Student: The target is a Streptomyces helix-hairpin-helix domain-containing protein: MPTPTAEELLASVSGLSPNQAQQIADHIDQCRDLLTAGTGMDTVQQHLKDQGVPIIRAILITTRLIGDHPSKLRAAREIVECSPARTPDTAPSRPKHPAP

The starting nanobody is: QVQLVESGGGMVQPGGSLRLSCAASGFTFSNYFMSWVRRAPGKGPEWVSTIMPDYALADYADSVKGRFTISRDNAKNTLYLQMNSLKPEDTALYYCAKESETVPEGPDYWGQGTQVTVSS

Where do they meet?

Tutor: With each chain numbered sequentially, the binder's CDR2 covers a hydrophobic patch around target V13, L16, I56 and L60. CDR3 meets the target helix bearing R77 and E81, and framework W110 lies against the target's tail. All structures and outcomes here are computed, with no binding measurements behind them.

Student: Following A56G, how does binding compare with the start?

Tutor: It is predicted to bind better, so this variant becomes the current lead. Either residue at this CDR2 position only grazes target S14, but neighbouring binder Y55 gains backbone hydrogen bonds to that serine. Glycine's flexibility may let the loop settle into place.

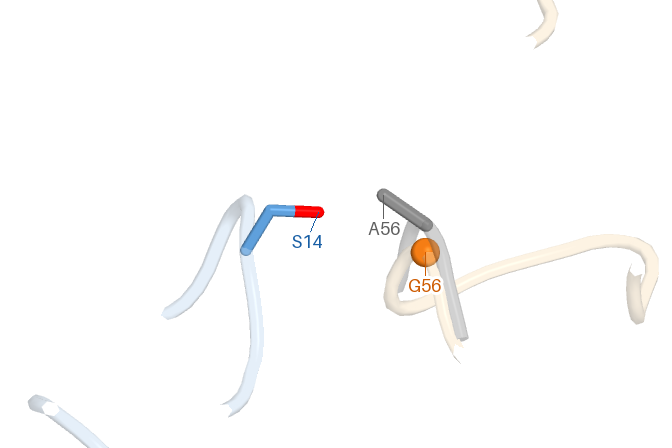
A56G near target S14, with the old side chain gray, the new orange and target residues blue. The close-ups each come from a single predicted structure, whose polar contacts are dashed; the text follows the consensus of the predictions, so the two can differ.

Student: After E105R, does the binder attach better?

Tutor: No, predicted attachment is about as before, and the lead stays. The CDR3 glutamate hydrogen-bonds to target S93, while arginine finds no lasting partner, suggesting that this bond contributes little.

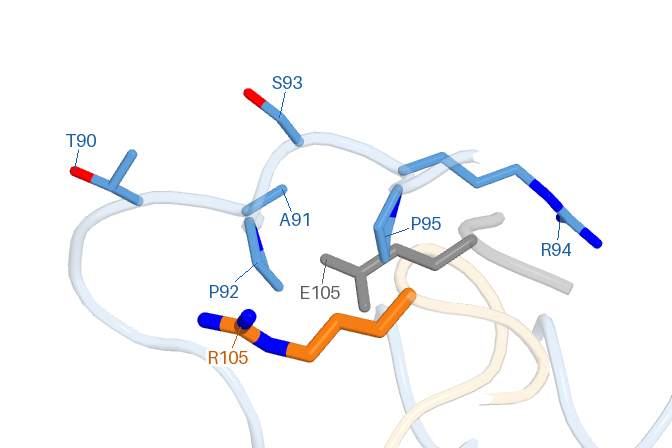
E105R beside target residues T90 through P95.

Student: Would Y55F+V103S strengthen the grip?

Tutor: No, the modelled grip weakens. Phenylalanine lacks the hydroxyl that bonds to target R57 and loses contact with target L60. In CDR3, serine still touches target R77 but gives up R74, E78 and the backbone bond to E81. Either mutation could be responsible.

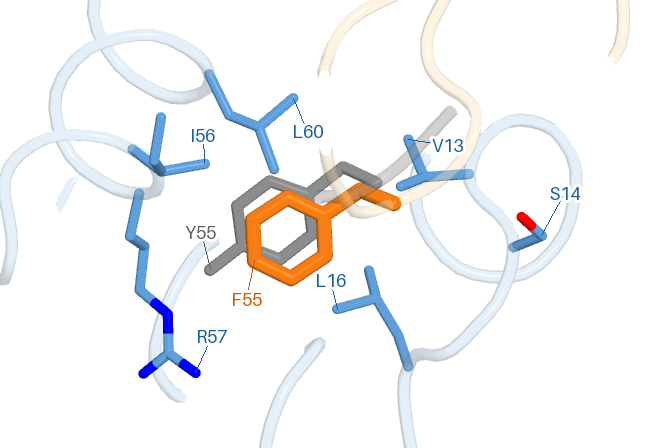
Y55F among target V13, L16, I56, R57 and L60.

Student: How does Y55D compare with the current lead?

Tutor: It is predicted to bind far worse. Tyrosine nestles against target V13, L16, I56 and L60, whereas this variant cannot be placed reliably. A short, charged side chain probably suits that greasy patch poorly.

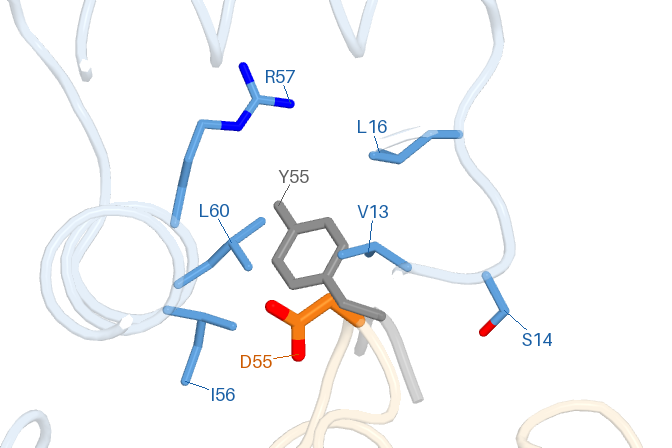
Y55D laid onto the earlier design's pose, near target V13, L16, I56 and L60.

Student: Does P107Y make it attach better?

Tutor: No, it is expected to attach about as before. Neither CDR3 residue holds a target contact. The binder shifts, gaining salt bridges to target R74 and R77 while its S100 and V103 lose contacts. These changes may cancel, and the lead stays.

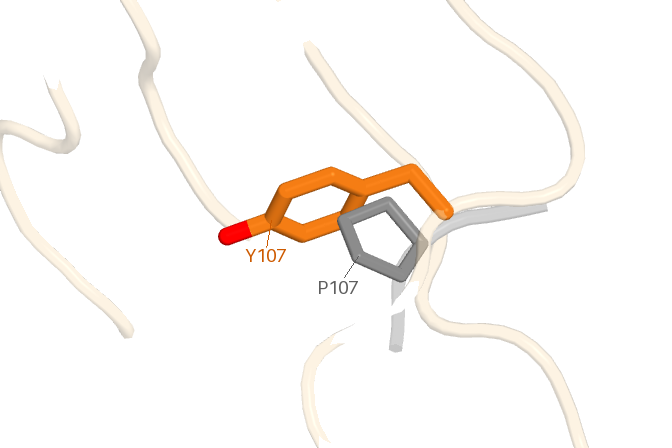
P107Y, with the old binder laid onto the new pose and no target residue close enough to draw.

Student: Would P104K tighten its hold?

Tutor: Yes, predicted binding strengthens, and the mutation joins the current lead. Proline makes no lasting contact here, but lysine rests against target C82, and binder V103 gains packing on target E81. Longer reach or a freer CDR3 backbone could explain it.

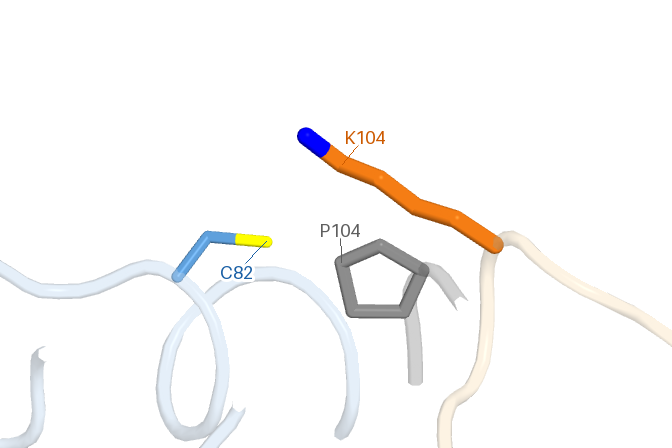
P104K beside target C82.

Student: Following L57I+Y109F, how does binding compare?

Tutor: It is comparable in the prediction, so neither is kept. In CDR2, isoleucine retains target L60 but loses V13 and T63, perhaps offset by binder M52 meeting target I56. CDR3 position 109 loses only a glancing touch on target P100.

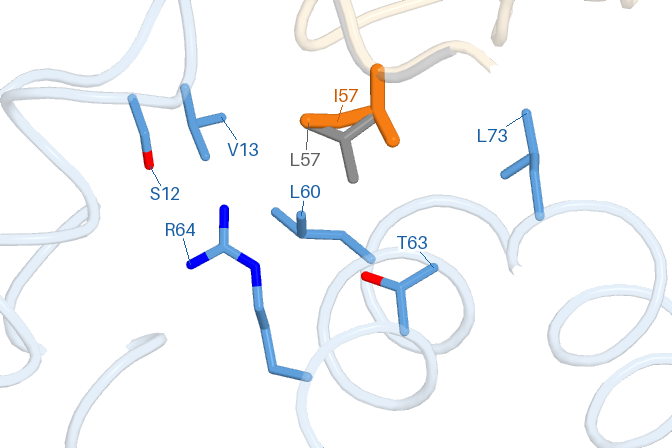
L57I near target V13, L60 and T63.

Student: Does it attach better with Y109F alone?

Tutor: No, computed attachment is about the same, and the lead stays. Removing the hydroxyl costs only that faint contact with target P100.

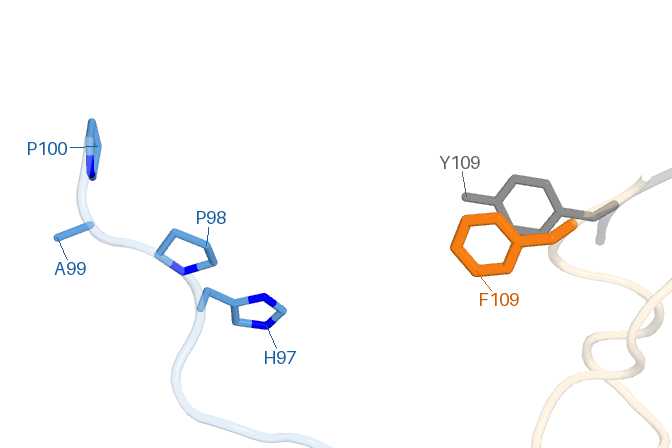
Y109F beside target H97 through P100.

Student: Would V103T+D108A strengthen the grip?

Tutor: No, the predicted grip is far weaker. Threonine adds a hydrogen bond to target E81 but loses valine's packing on E78 and E81. The pose shifts, and binder E101 loses its backbone bond to target R77. CDR3 position 108 has no stable contact either way, yet might shape the loop, so the blame cannot be assigned.

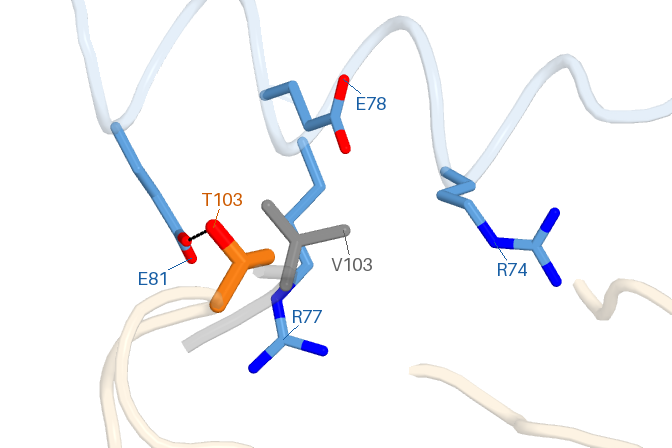
V103T among target R74, R77, E78 and E81.

Student: How does Y55E compare with the current lead?

Tutor: It is expected to bind far worse, and no dependable pose emerges. Glutamate is longer than aspartate, but likewise offers a charge where the ring covered hydrophobic target residues.

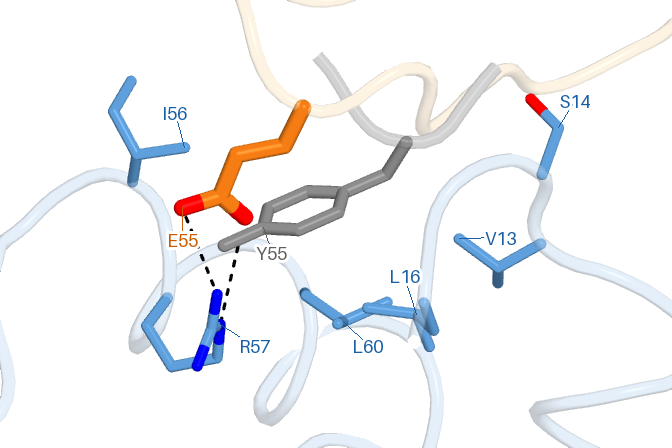
Y55E near target V13, L16, I56 and L60.

Student: After E101P, does it attach better?

Tutor: No, modelled attachment is much as before, so the lead is unchanged. Proline preserves this CDR3 position's backbone bond to target R77, suggesting the glutamate side chain is dispensable.

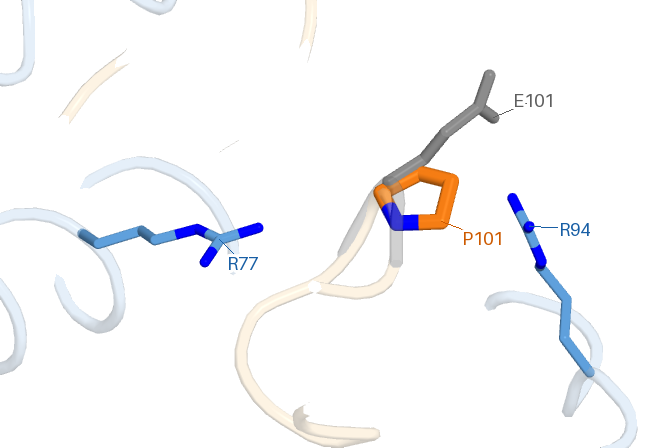
E101P near target R77 and R94, with the old binder laid onto the new pose.

Student: Would Y55W+S100L firm up the grip?

Tutor: No, predicted binding weakens greatly. Tryptophan still covers the hydrophobic patch but loses the backbone bonds to target S14. In CDR3, leucine touches target R94 and gives up serine's backbone bond to target R77. Extra bulk at either position may explain why the binder shifts.

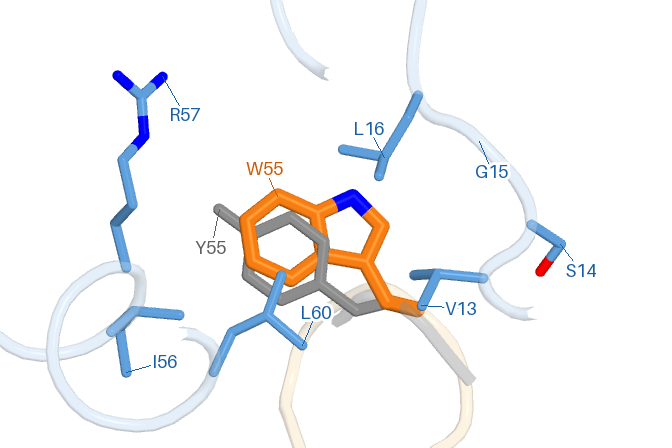
Y55W among target V13, S14, G15, L16, I56 and L60.

Student: Following S100G+E101P, how does binding compare?

Tutor: It is predicted to be better, and both mutations enter the current lead. Glycine keeps the backbone bond to target R77, while position 101 trades its own for packing on target R94. The pose shifts, with binder E105 and D108 gaining backbone bonds to target K96 and H97. Since E101P alone changes little, glycine probably enables this fit, by itself or together with proline.

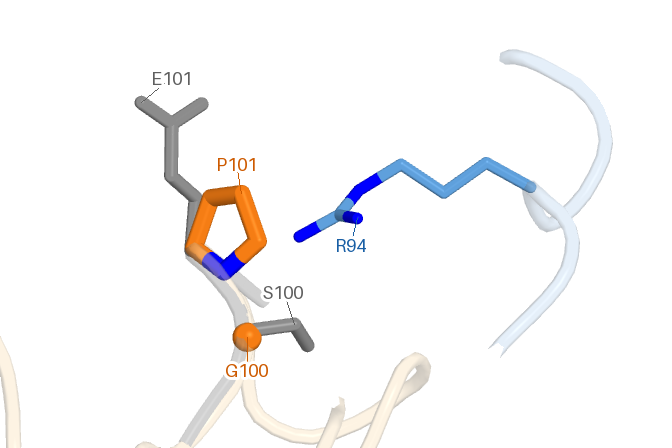
S100G+E101P near target R94, with the old binder laid onto the new pose.

Student: Does Y55P+Y109D make it attach better?

Tutor: No, it is modelled to attach far less well. Proline loses target I56, R57 and the bonds to S14, plausibly because it lacks both the aromatic ring and a backbone NH. Aspartate loses packing on target H97, and nearby bonds to the tail disappear. Both mutations may contribute.

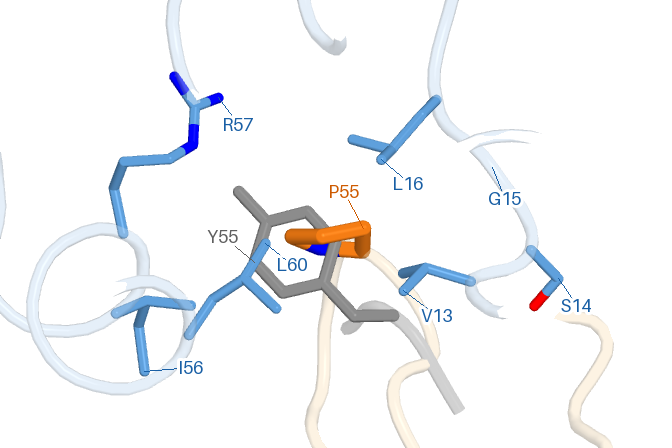
Y55P among target V13, S14, L16, I56, R57 and L60.

Student: Would D59M strengthen its hold?

Tutor: No, the computed hold is far weaker. This CDR2 aspartate hydrogen-bonds to the backbone of target K72, L73 and R74, apparently capping the start of a helix. Methionine keeps the packing on target S71 and L73 but cannot replace those bonds.

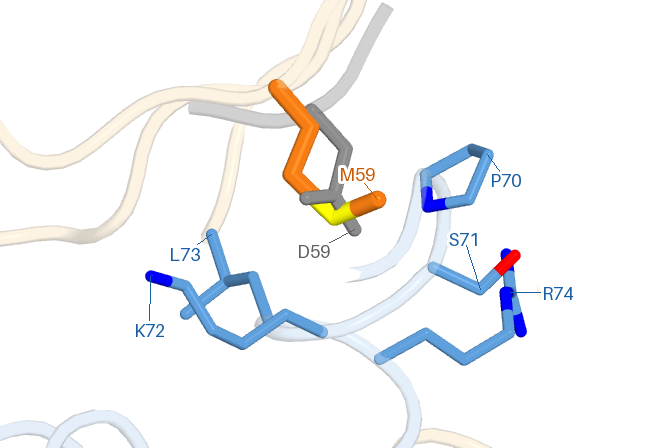
D59M beside target P70 through R74.

Student: How does Y109H compare with the current lead?

Tutor: Predicted binding is comparable, so the lead stays. Histidine loses tyrosine's contact with target H97, and the backbone bonds to target K96 and H97 go too. Those tail contacts therefore seem to matter little.

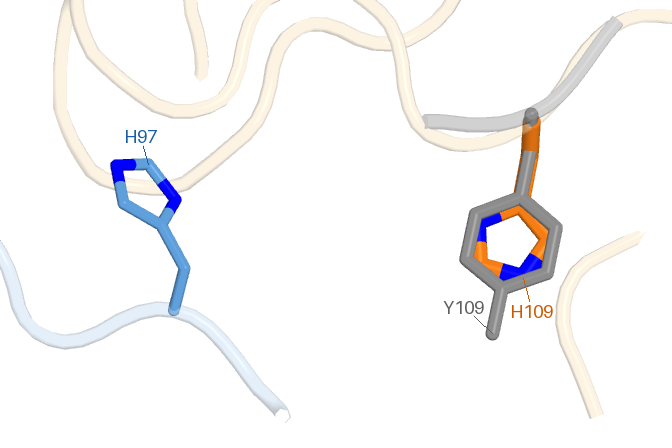
Y109H beside target H97.

Student: After Y55N, does it attach better?

Tutor: No, expected attachment is far poorer. Asparagine retains the backbone bonds to target S14 but packs only against V13. Even without a charge, losing the ring's coverage appears costly.

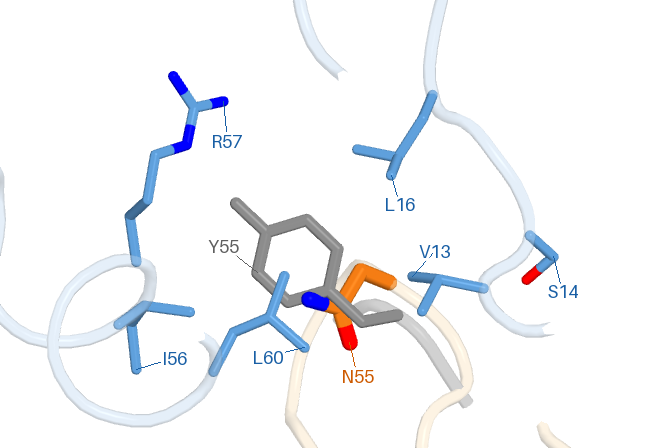
Y55N among target V13, S14, L16, I56, R57 and L60.

Student: Would P53I strengthen the grip?

Tutor: No, the predicted grip weakens sharply. Both residues touch target I56, so the contacts do not explain it. Proline's rigidity may hold CDR2 in shape.

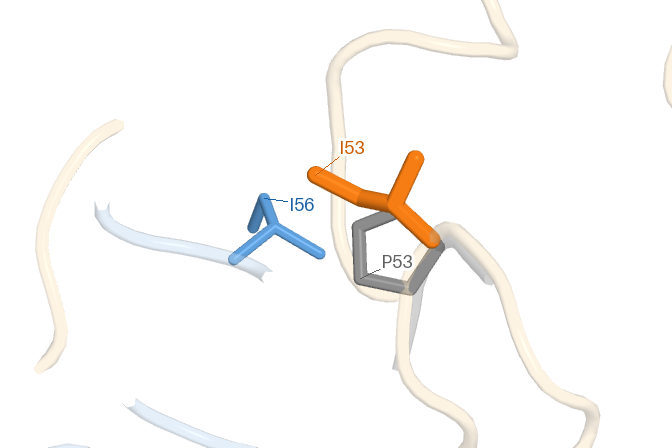
P53I beside target I56.

Student: Which variant is best overall?

Tutor: A56G+S100G+E101P+P104K, predicted to bind far better than the start, with a confidently modelled interface: QVQLVESGGGMVQPGGSLRLSCAASGFTFSNYFMSWVRRAPGKGPEWVSTIMPDYGLADYADSVKGRFTISRDNAKNTLYLQMNSLKPEDTALYYCAKEGPTVKEGPDYWGQGTQVTVSS

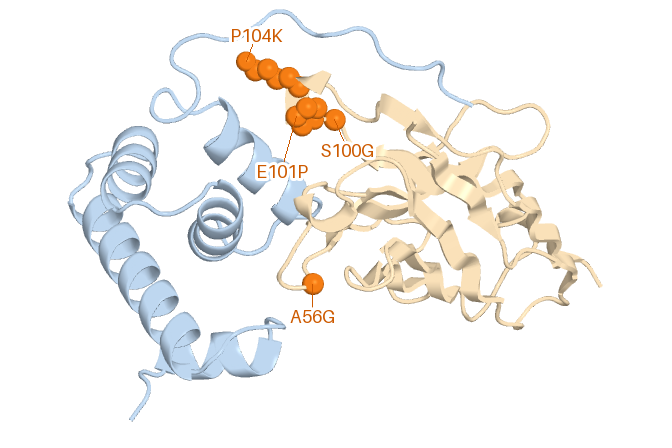
The final complex, with the target pale blue, the binder pale orange and side chains that differ from the start as orange spheres.

Student: What does this target want from a binder?

Tutor: In CDR2, the predictions favor tyrosine at 55 on the hydrophobic patch, aspartate at 59 against the target backbone, proline at 53 and glycine at 56. In CDR3, they favor G100 with P101, and K104, although its contact with target C82 does not persist in the final design. Nonpolar V103 seems worth keeping against the target helix, though it is only ever changed alongside another position. Binder F33, M52 and W110 add packing but are untested, while positions 105, 107 and 109 tolerate some change.

The predictions argue against small or acidic replacements for binder Y55, and against trading D59's hydrogen bonds or P53's ring for hydrophobic bulk.